# Mutations in an antibody Fv against a YqzH-like protein

The target is a YqzH-like protein from Bacillaceae: MDEKFLLKMLRNSFLQYGRDLNEDPLSKDDYIQLIKKAAIEKDPNTEWYEVIEDVVYAYITNQE

The starting Fv, numbered sequentially along each chain: VH: QVQLVQSGAEVKKPGASVKVSCKAFGYTFTKQLTHWVRQAPGQGLEWVGWILNKYGATNYAQKFQGRVTMTRDTSISTAYMELSRLRSDDTAVYYCARPNGELINLGIWGQGTMVTVSS VL: DIQMTQSPSSVSASVGDRVTIACRASESISKKLNWYQQRPGKAPQLLIYAASTLHSGVPSRFSGSGSGTDFTLTINSLQPEDFATYYCQQSFSLKSTFGGGTKLEIK

In silico complex, binder last:
Amino acid sequence: MDEKFLLKMLRNSFLQYGRDLNEDPLSKDDYIQLIKKAAIEKDPNTEWYEVIEDVVYAYITNQE
Amino acid sequence: QVQLVQSGAEVKKPGASVKVSCKAFGYTFTKQLTHWVRQAPGQGLEWVGWILNKYGATNYAQKFQGRVTMTRDTSISTAYMELSRLRSDDTAVYYCARPNGELINLGIWGQGTMVTVSS
Amino acid sequence: DIQMTQSPSSVSASVGDRVTIACRASESISKKLNWYQQRPGKAPQLLIYAASTLHSGVPSRFSGSGSGTDFTLTINSLQPEDFATYYCQQSFSLKSTFGGGTKLEIK
């Protein structure tokens, strides 16, 4: 998976929740953890955008 | 412990607006979405939308787009739903609810607010 | 929007019966399907999430199954307190939707 496409998906997903990553970026550690969690959860029956949305939702509701 | 408490019943005339409040207790309000669901008398559940309490981003069912506005006041842990240009078929109980945990489910519900729209 | 269709719209059953309620999505929602119970005059209560996971405190006579578009809620050995209306809800889309409900009545 191209890292540029993953970052675009992350940006789009965070924007749906009102967070602009250009103005309020993720820390390097948070970015790495989100991508790792997405890779663990991805399977052949799901699309990357679905997995990215799931990990973003979990991040926004459990953390920060 | 975790609880959502809604404002009292409202009676409105067609064409008016109504604003229902939902005060949160027992959790970090800014870590959650607040959903709104309505139920007309004798009818099923109808999802109205959600607001992300931290940033105020919203997502509304298409049916309500242009008539519903969801807001919140993070200083008092309260979410609001305002529905404008009311008509008789907006008569319903309006519930607020929040997800329970990381998965999107509506595990915690307010008690409901009856809104009656009549001439 | 993802349309959710429940069947039947109502069912009459006796205490001790096994009841199955179906929910169908207009497109795949993976396992992102929740079930709610609503007793008359009360707010809905979560029963099952992620298609098959029982919410805390829900009796084991309730079970859920399915993936994709077809889902079922099963109540084994129906009890008097189970007479209520049941709703499915998809949480796959950011715009959630509910099924039309199934009213379970005592025979």

All structures and outcomes here are computed predictions, untested by experiment.

## VL Leu94→Phe

VL Leu94, in CDR-L3, rests against target Gln16 and Tyr17. Does binding go down when it becomes Phe?

No, predicted binding stays level. Phe meets the same residues, so its ring seems to add little. The starting Fv remains the parent sequence, the best so far, on which each new design is built and judged.

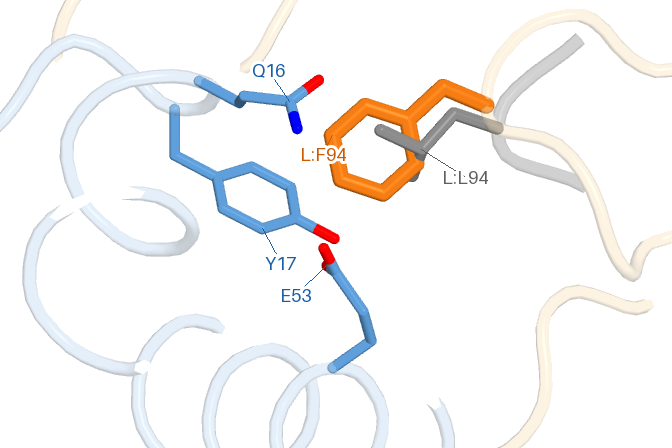
VL Leu94→Phe beside target Gln16, Tyr17 and Glu53, with the old side chain gray, the new one orange and target residues blue. Each close-up shows one of several predicted models, with close polar atoms joined by dashes; the discussion ignores those that don't recur across predictions.

## VH Leu103→Trp

VH Leu103, in CDR-H3, only grazes target Tyr57. What is the predicted effect of Trp here?

None. Trp also just brushes Tyr57, suggesting that its bulk goes unused. VH Lys31 gains a hydrogen bond to the target Gln63 backbone without evident benefit, and Leu stays.

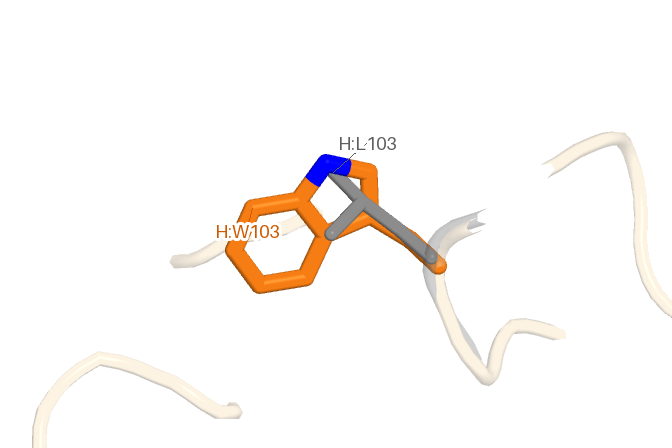
VH Leu103→Trp, with no target residue near enough to be drawn.

## VH Tyr55→Glu

VH Tyr55, in CDR-H2, lies against Gly18 and Arg19 in a target loop. Is the Glu version a better binder than the parent sequence?

No, it is predicted to be poorer, so Tyr stays. Glu might in principle pair with Arg19, but this complex cannot be placed reliably. Losing the ring's packing is a plausible cost.

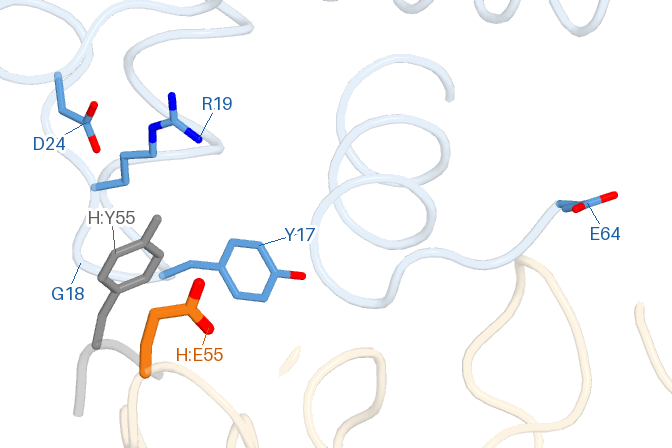
VH Tyr55→Glu with target Tyr17, Gly18, Arg19 and Asp24.

## VH Glu102→Gly and Leu103→Ile

In CDR-H3, VH Glu102 sits against target Ala58, while VH Leu103 skims Tyr57. With Gly and Ile in their places, is binding stronger or weaker?

Neither; it is predicted to be comparable. Gly makes only faint contact with target Tyr57, Ala58 and Thr61, and Ile is as peripheral as Leu. Neither side chain seems important in this setting, and the pair is not kept.

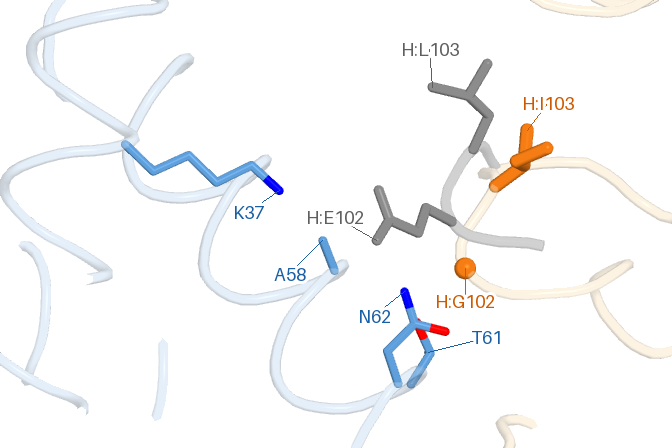
VH Glu102→Gly and Leu103→Ile with target Lys37, Ala58, Thr61 and Asn62.

## VH Gln32→Ser and Glu102→Gly

Suppose VH Gln32, which grazes target Thr61 from CDR-H1, becomes Ser, and VH Glu102, against target Ala58, becomes Gly. What happens to binding?

Little change is expected. Ser lightly touches target Ile60 and Gln63, and Gly again lies loosely by Tyr57, Ala58 and Thr61. The contacts exchanged appear minor, and the parent sequence stands.

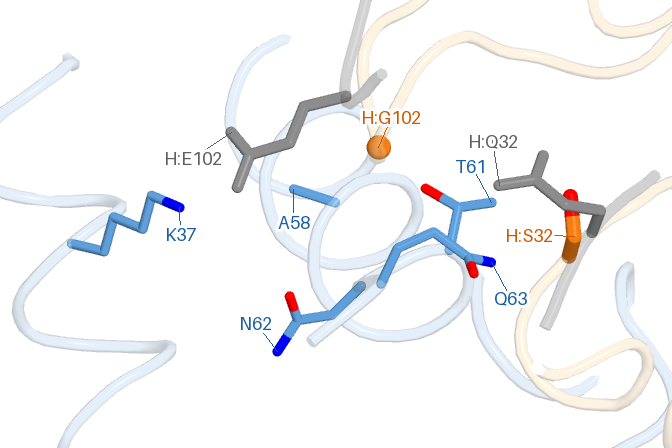
VH Gln32→Ser and Glu102→Gly with target Ala58, Thr61, Asn62 and Gln63.

## VH Glu102→Gly

Does binding drop if the only mutation is VH Glu102→Gly, removing the side chain that meets target Ala58?

No, it holds steady in the prediction. Gly skims target Tyr57, Ala58, Thr61 and Asn62, while VH Lys31 settles against target Gln63 and hydrogen-bonds to its backbone, perhaps offsetting any loss. Glu is retained.

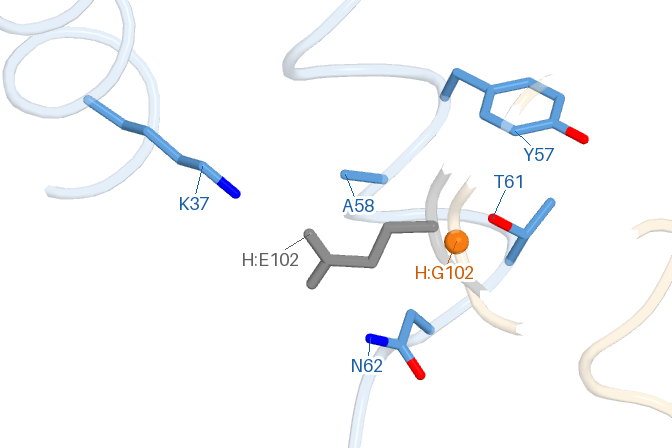
VH Glu102→Gly with target Lys37, Tyr57, Ala58, Thr61 and Asn62.

## VH Tyr55→Ile

VH Tyr55 covers target Gly18 and Arg19. Which word describes the predicted consequence of replacing it with Ile?

Decline. The binding geometry is too uncertain to give new contacts. Since both Glu and Ile fall short, the site probably prefers Tyr's flat ring or hydroxyl to charge or hydrophobicity alone. Tyr stays.

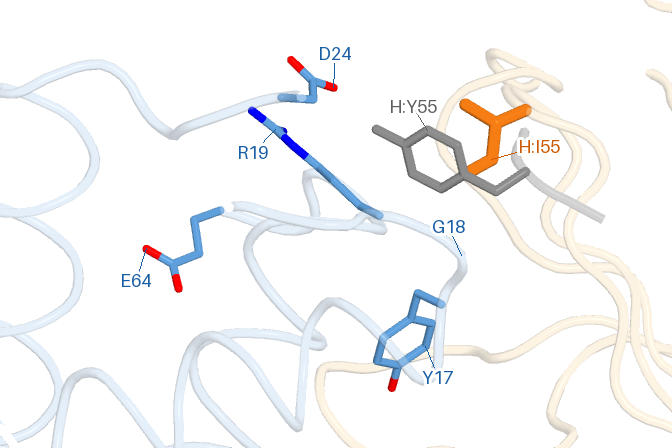
VH Tyr55→Ile with target Tyr17, Gly18, Arg19 and Asp24.

## VH Lys31→Ser and Trp50→Met

VH Lys31 in CDR-H1 brushes target Ile60, Thr61 and Asn62, and VH Trp50 in CDR-H2 presses on Tyr17. Does a design with Ser31 and Met50 beat the parent sequence?

No, its predicted binding is poorer, and it is set aside. No dependable arrangement emerges. Removing the broad indole from target Tyr17 may be responsible, but neither mutation is tried alone.

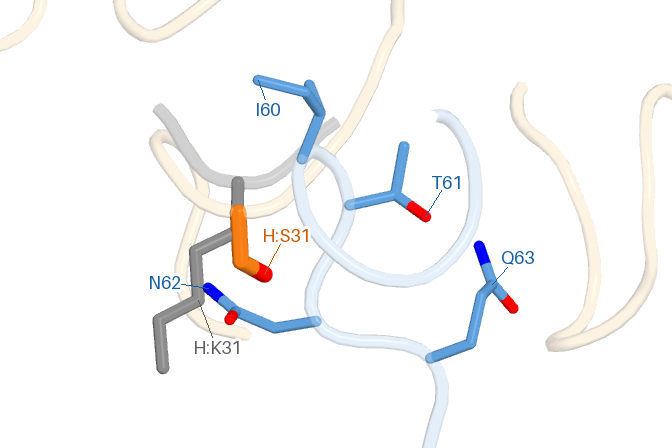
VH Lys31→Ser with target Ile60, Thr61, Asn62 and Gln63.

## VH Leu52→Asn and Gly101→Ser

VH Leu52 in CDR-H2 packs against target Tyr17 and Ile60, while VH Gly101 in CDR-H3 hardly reaches Tyr57. Do Asn52 and Ser101 make a stronger or weaker binder?

Stronger, by prediction, and this design becomes the parent sequence. Asn52 hydrogen-bonds to the target Tyr17 backbone, and the Ser101 backbone to target Gln63. VH Tyr55 adds a hydrogen bond to target Arg19, and VH Pro99 meets target Thr61. Target Tyr17 gains packing from VH Leu33 and loses it from VH Ala57. Polar anchors on two separate target loops probably help, though the credit cannot be divided between the mutations.

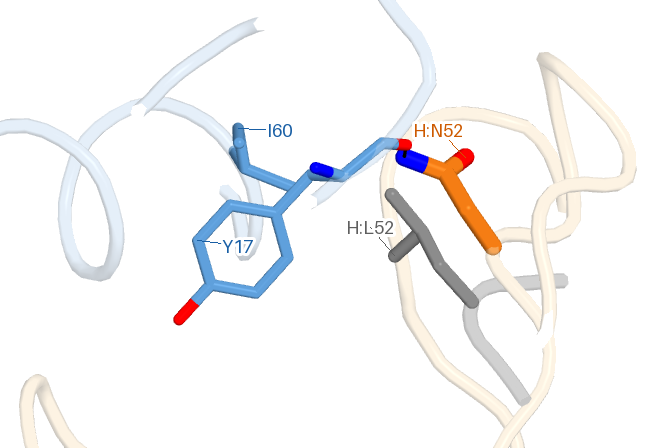
VH Leu52→Asn with target Tyr17 and Ile60.

## VH Ile104→Arg

VH Ile104, in CDR-H3, leans on target Tyr57. Suppose Arg takes its place: how does binding respond?

It is predicted to improve greatly, and Arg is carried forward. It keeps the Tyr57 packing, forms a salt bridge with target Asp54 and hydrogen-bonds to the Glu53 backbone. A long aliphatic stem with a positive tip seems well matched to this aromatic, acidic stretch of helix. Elsewhere, the VH Glu102 backbone gains hydrogen bonds to target Thr61 as VH Pro99 eases off it, and VH Lys31 meets target Gln63.

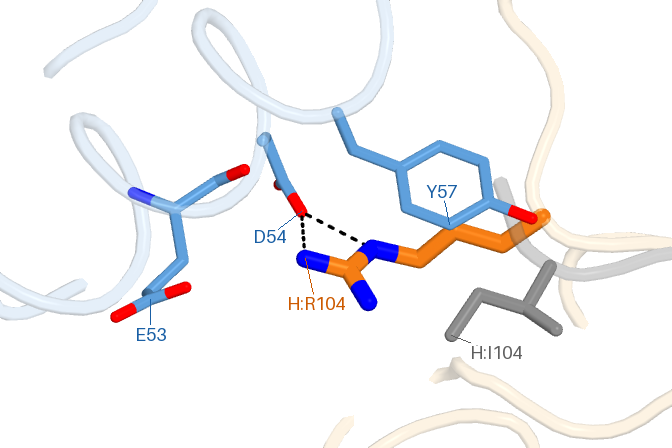
VH Ile104→Arg with target Glu53, Asp54 and Tyr57.

## VH Arg104→His

VH Arg104 now engages target Glu53, Asp54 and Tyr57. Does binding fall when it becomes His?

Yes, predicted binding falls, so Arg stays. His still lies against Tyr57, but offers Asp54 only a hydrogen bond and misses Glu53. VH Lys31 also loses its packing with target Gln63. Shorter and mostly neutral, His probably lacks the reach and charge that Ile also lacks.

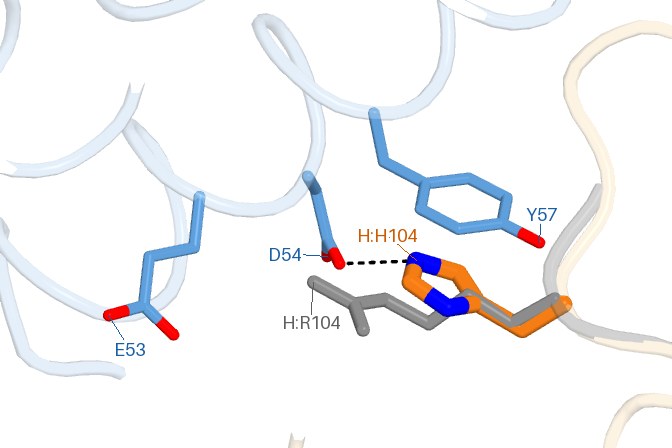
VH Arg104→His with target Glu53, Asp54 and Tyr57.

## VH Tyr27→Asn and Ser101→Ile

VH Tyr27 in CDR-H1 and VH Ser101 both rest against target Gln63. In brief, what is predicted with Asn27 and Ile101?

A steep decline, and neither is kept. Asn has no stable target contact, and Ile only grazes Thr61 and Gln63. Target Thr61 also loses its packing and hydrogen bond with VH Gln32, and its backbone-to-backbone bond with VH Glu102. The hold on the target's C-terminal end appears to loosen, through either mutation or both.

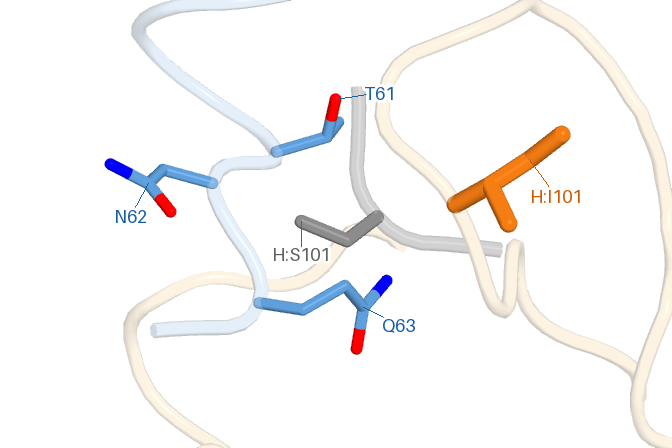
VH Ser101→Ile with target Thr61, Asn62 and Gln63.

## VH Pro99→Ala

VH Pro99, in CDR-H3, touches target Tyr57 and Thr61 only lightly. Is the Ala version better than the parent sequence?

No, it is modelled as a poorer binder, and Pro remains. Ala brushes only Tyr57, while Thr61 loses packing from VH Leu33 and hydrogen bonds from the VH Glu102 backbone. Proline's rigid ring may hold the loop in the shape those contacts need.

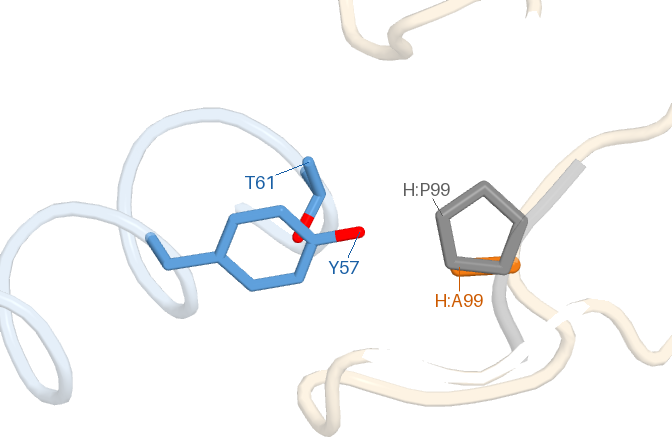
VH Pro99→Ala with target Tyr57 and Thr61.

## VH Gln32→Ser

VH Gln32 now hydrogen-bonds to the target Thr61 backbone and packs against Thr61 and Gln63. With Ser here, is binding stronger or weaker?

Stronger in the prediction, and Ser joins the parent sequence. It merely skims target Ile60, Thr61 and Gln63, but the backbones of VH Thr28 and Lys31 gain hydrogen bonds to Gln63, while Lys31 gives up its packing there. VH Pro99 replaces VH Leu33 against Thr61.

The smaller residue may let Gln63 reach the CDR-H1 backbone. Its earlier pairing with Glu102→Gly shows no predicted gain, so the benefit probably depends on the surrounding sequence.

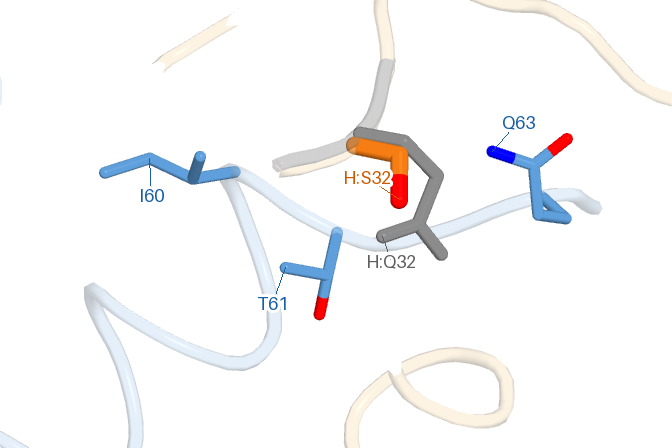
VH Gln32→Ser with target Ile60, Thr61 and Gln63.

## VH Tyr55→Asn and Pro99→Val

VH Tyr55 lies on target Gly18 and Arg19 and hydrogen-bonds to Arg19 and Asp24, while VH Pro99 sits against target Tyr57 and Thr61. Suppose they become Asn and Val: what follows?

Binding is expected to weaken sharply, so the parent sequence stands. The binder shifts, leaving Asn barely in reach of target Asn62 and Val of Tyr57. Target Gln63 loses its contacts with VH Tyr27, Thr28 and Lys31. A new salt bridge from VH Lys31 to target Glu64 does not compensate, nor does packing of VH Leu33 and Trp50 against target Thr61 and Ile60, respectively. Other substitutions at each position also lower predicted binding, so both mutations may contribute.

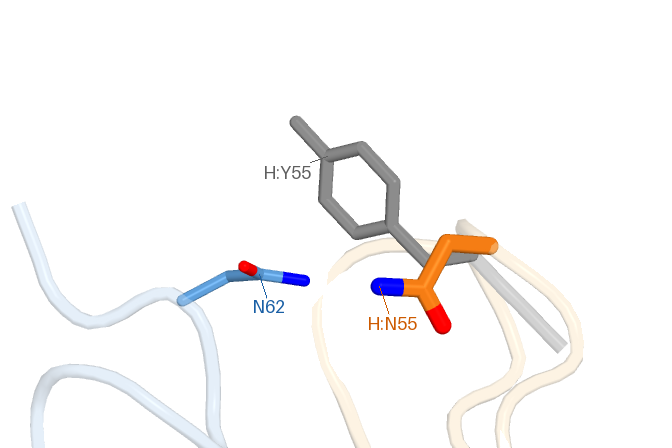
VH Tyr55→Asn near target Asn62, with the old binder laid onto the new pose.

## What does this target want from a binder?

The best design carries VH Gln32→Ser, Leu52→Asn, Gly101→Ser and Ile104→Arg, and is predicted to bind far better than the start, with a confidently modelled interface: VH: QVQLVQSGAEVKKPGASVKVSCKAFGYTFTKSLTHWVRQAPGQGLEWVGWINNKYGATNYAQKFQGRVTMTRDTSISTAYMELSRLRSDDTAVYYCARPNSELRNLGIWGQGTMVTVSS VL: DIQMTQSPSSVSASVGDRVTIACRASESISKKLNWYQQRPGKAPQLLIYAASTLHSGVPSRFSGSGSGTDFTLTINSLQPEDFATYYCQQSFSLKSTFGGGTKLEIK

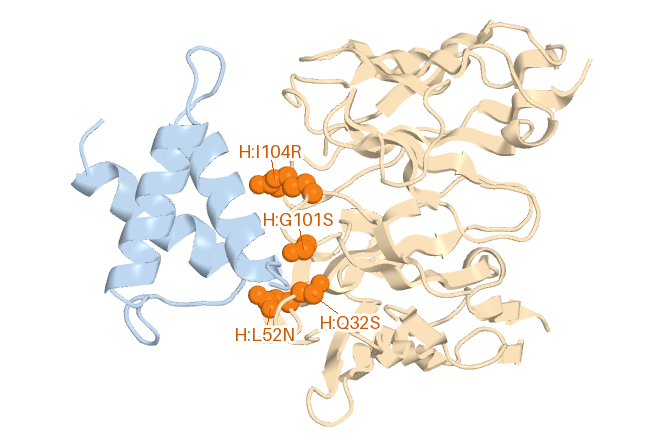
The final complex, with the target pale blue, the binder pale orange and side chains that differ from the start as orange spheres.

Along the target's acidic helix, the predictions favor positive charge with reach. VH Arg104 and VL Lys32 both pair with target Asp54, with packing nearby from VH Leu33 on Tyr57 and VL Phe92 on Glu50.

Around target Tyr17, they favor aromatic and aliphatic cover from VH Trp50, VH Leu33 and VL Leu94, with VH Asn52 bonding to the backbone and VH Tyr55 offering its ring and hydroxyl to the adjoining loop.

From target Thr61 to Gln63, they favor backbone hydrogen bonds, apparently supported by a small Ser at VH 32 and a rigid Pro at VH 99. VH Tyr27 and Ser101 lie against Gln63. VH Glu102, replaceable in the starting Fv, ends up bonded to target Lys37, Thr61 and Asn62.

The predictions argue against replacing VH Tyr55, Pro99 or Arg104, and against the VH pairs Lys31→Ser with Trp50→Met and Tyr27→Asn with Ser101→Ile. Extra aromatic bulk at VL 94 or VH 103 brings no predicted gain.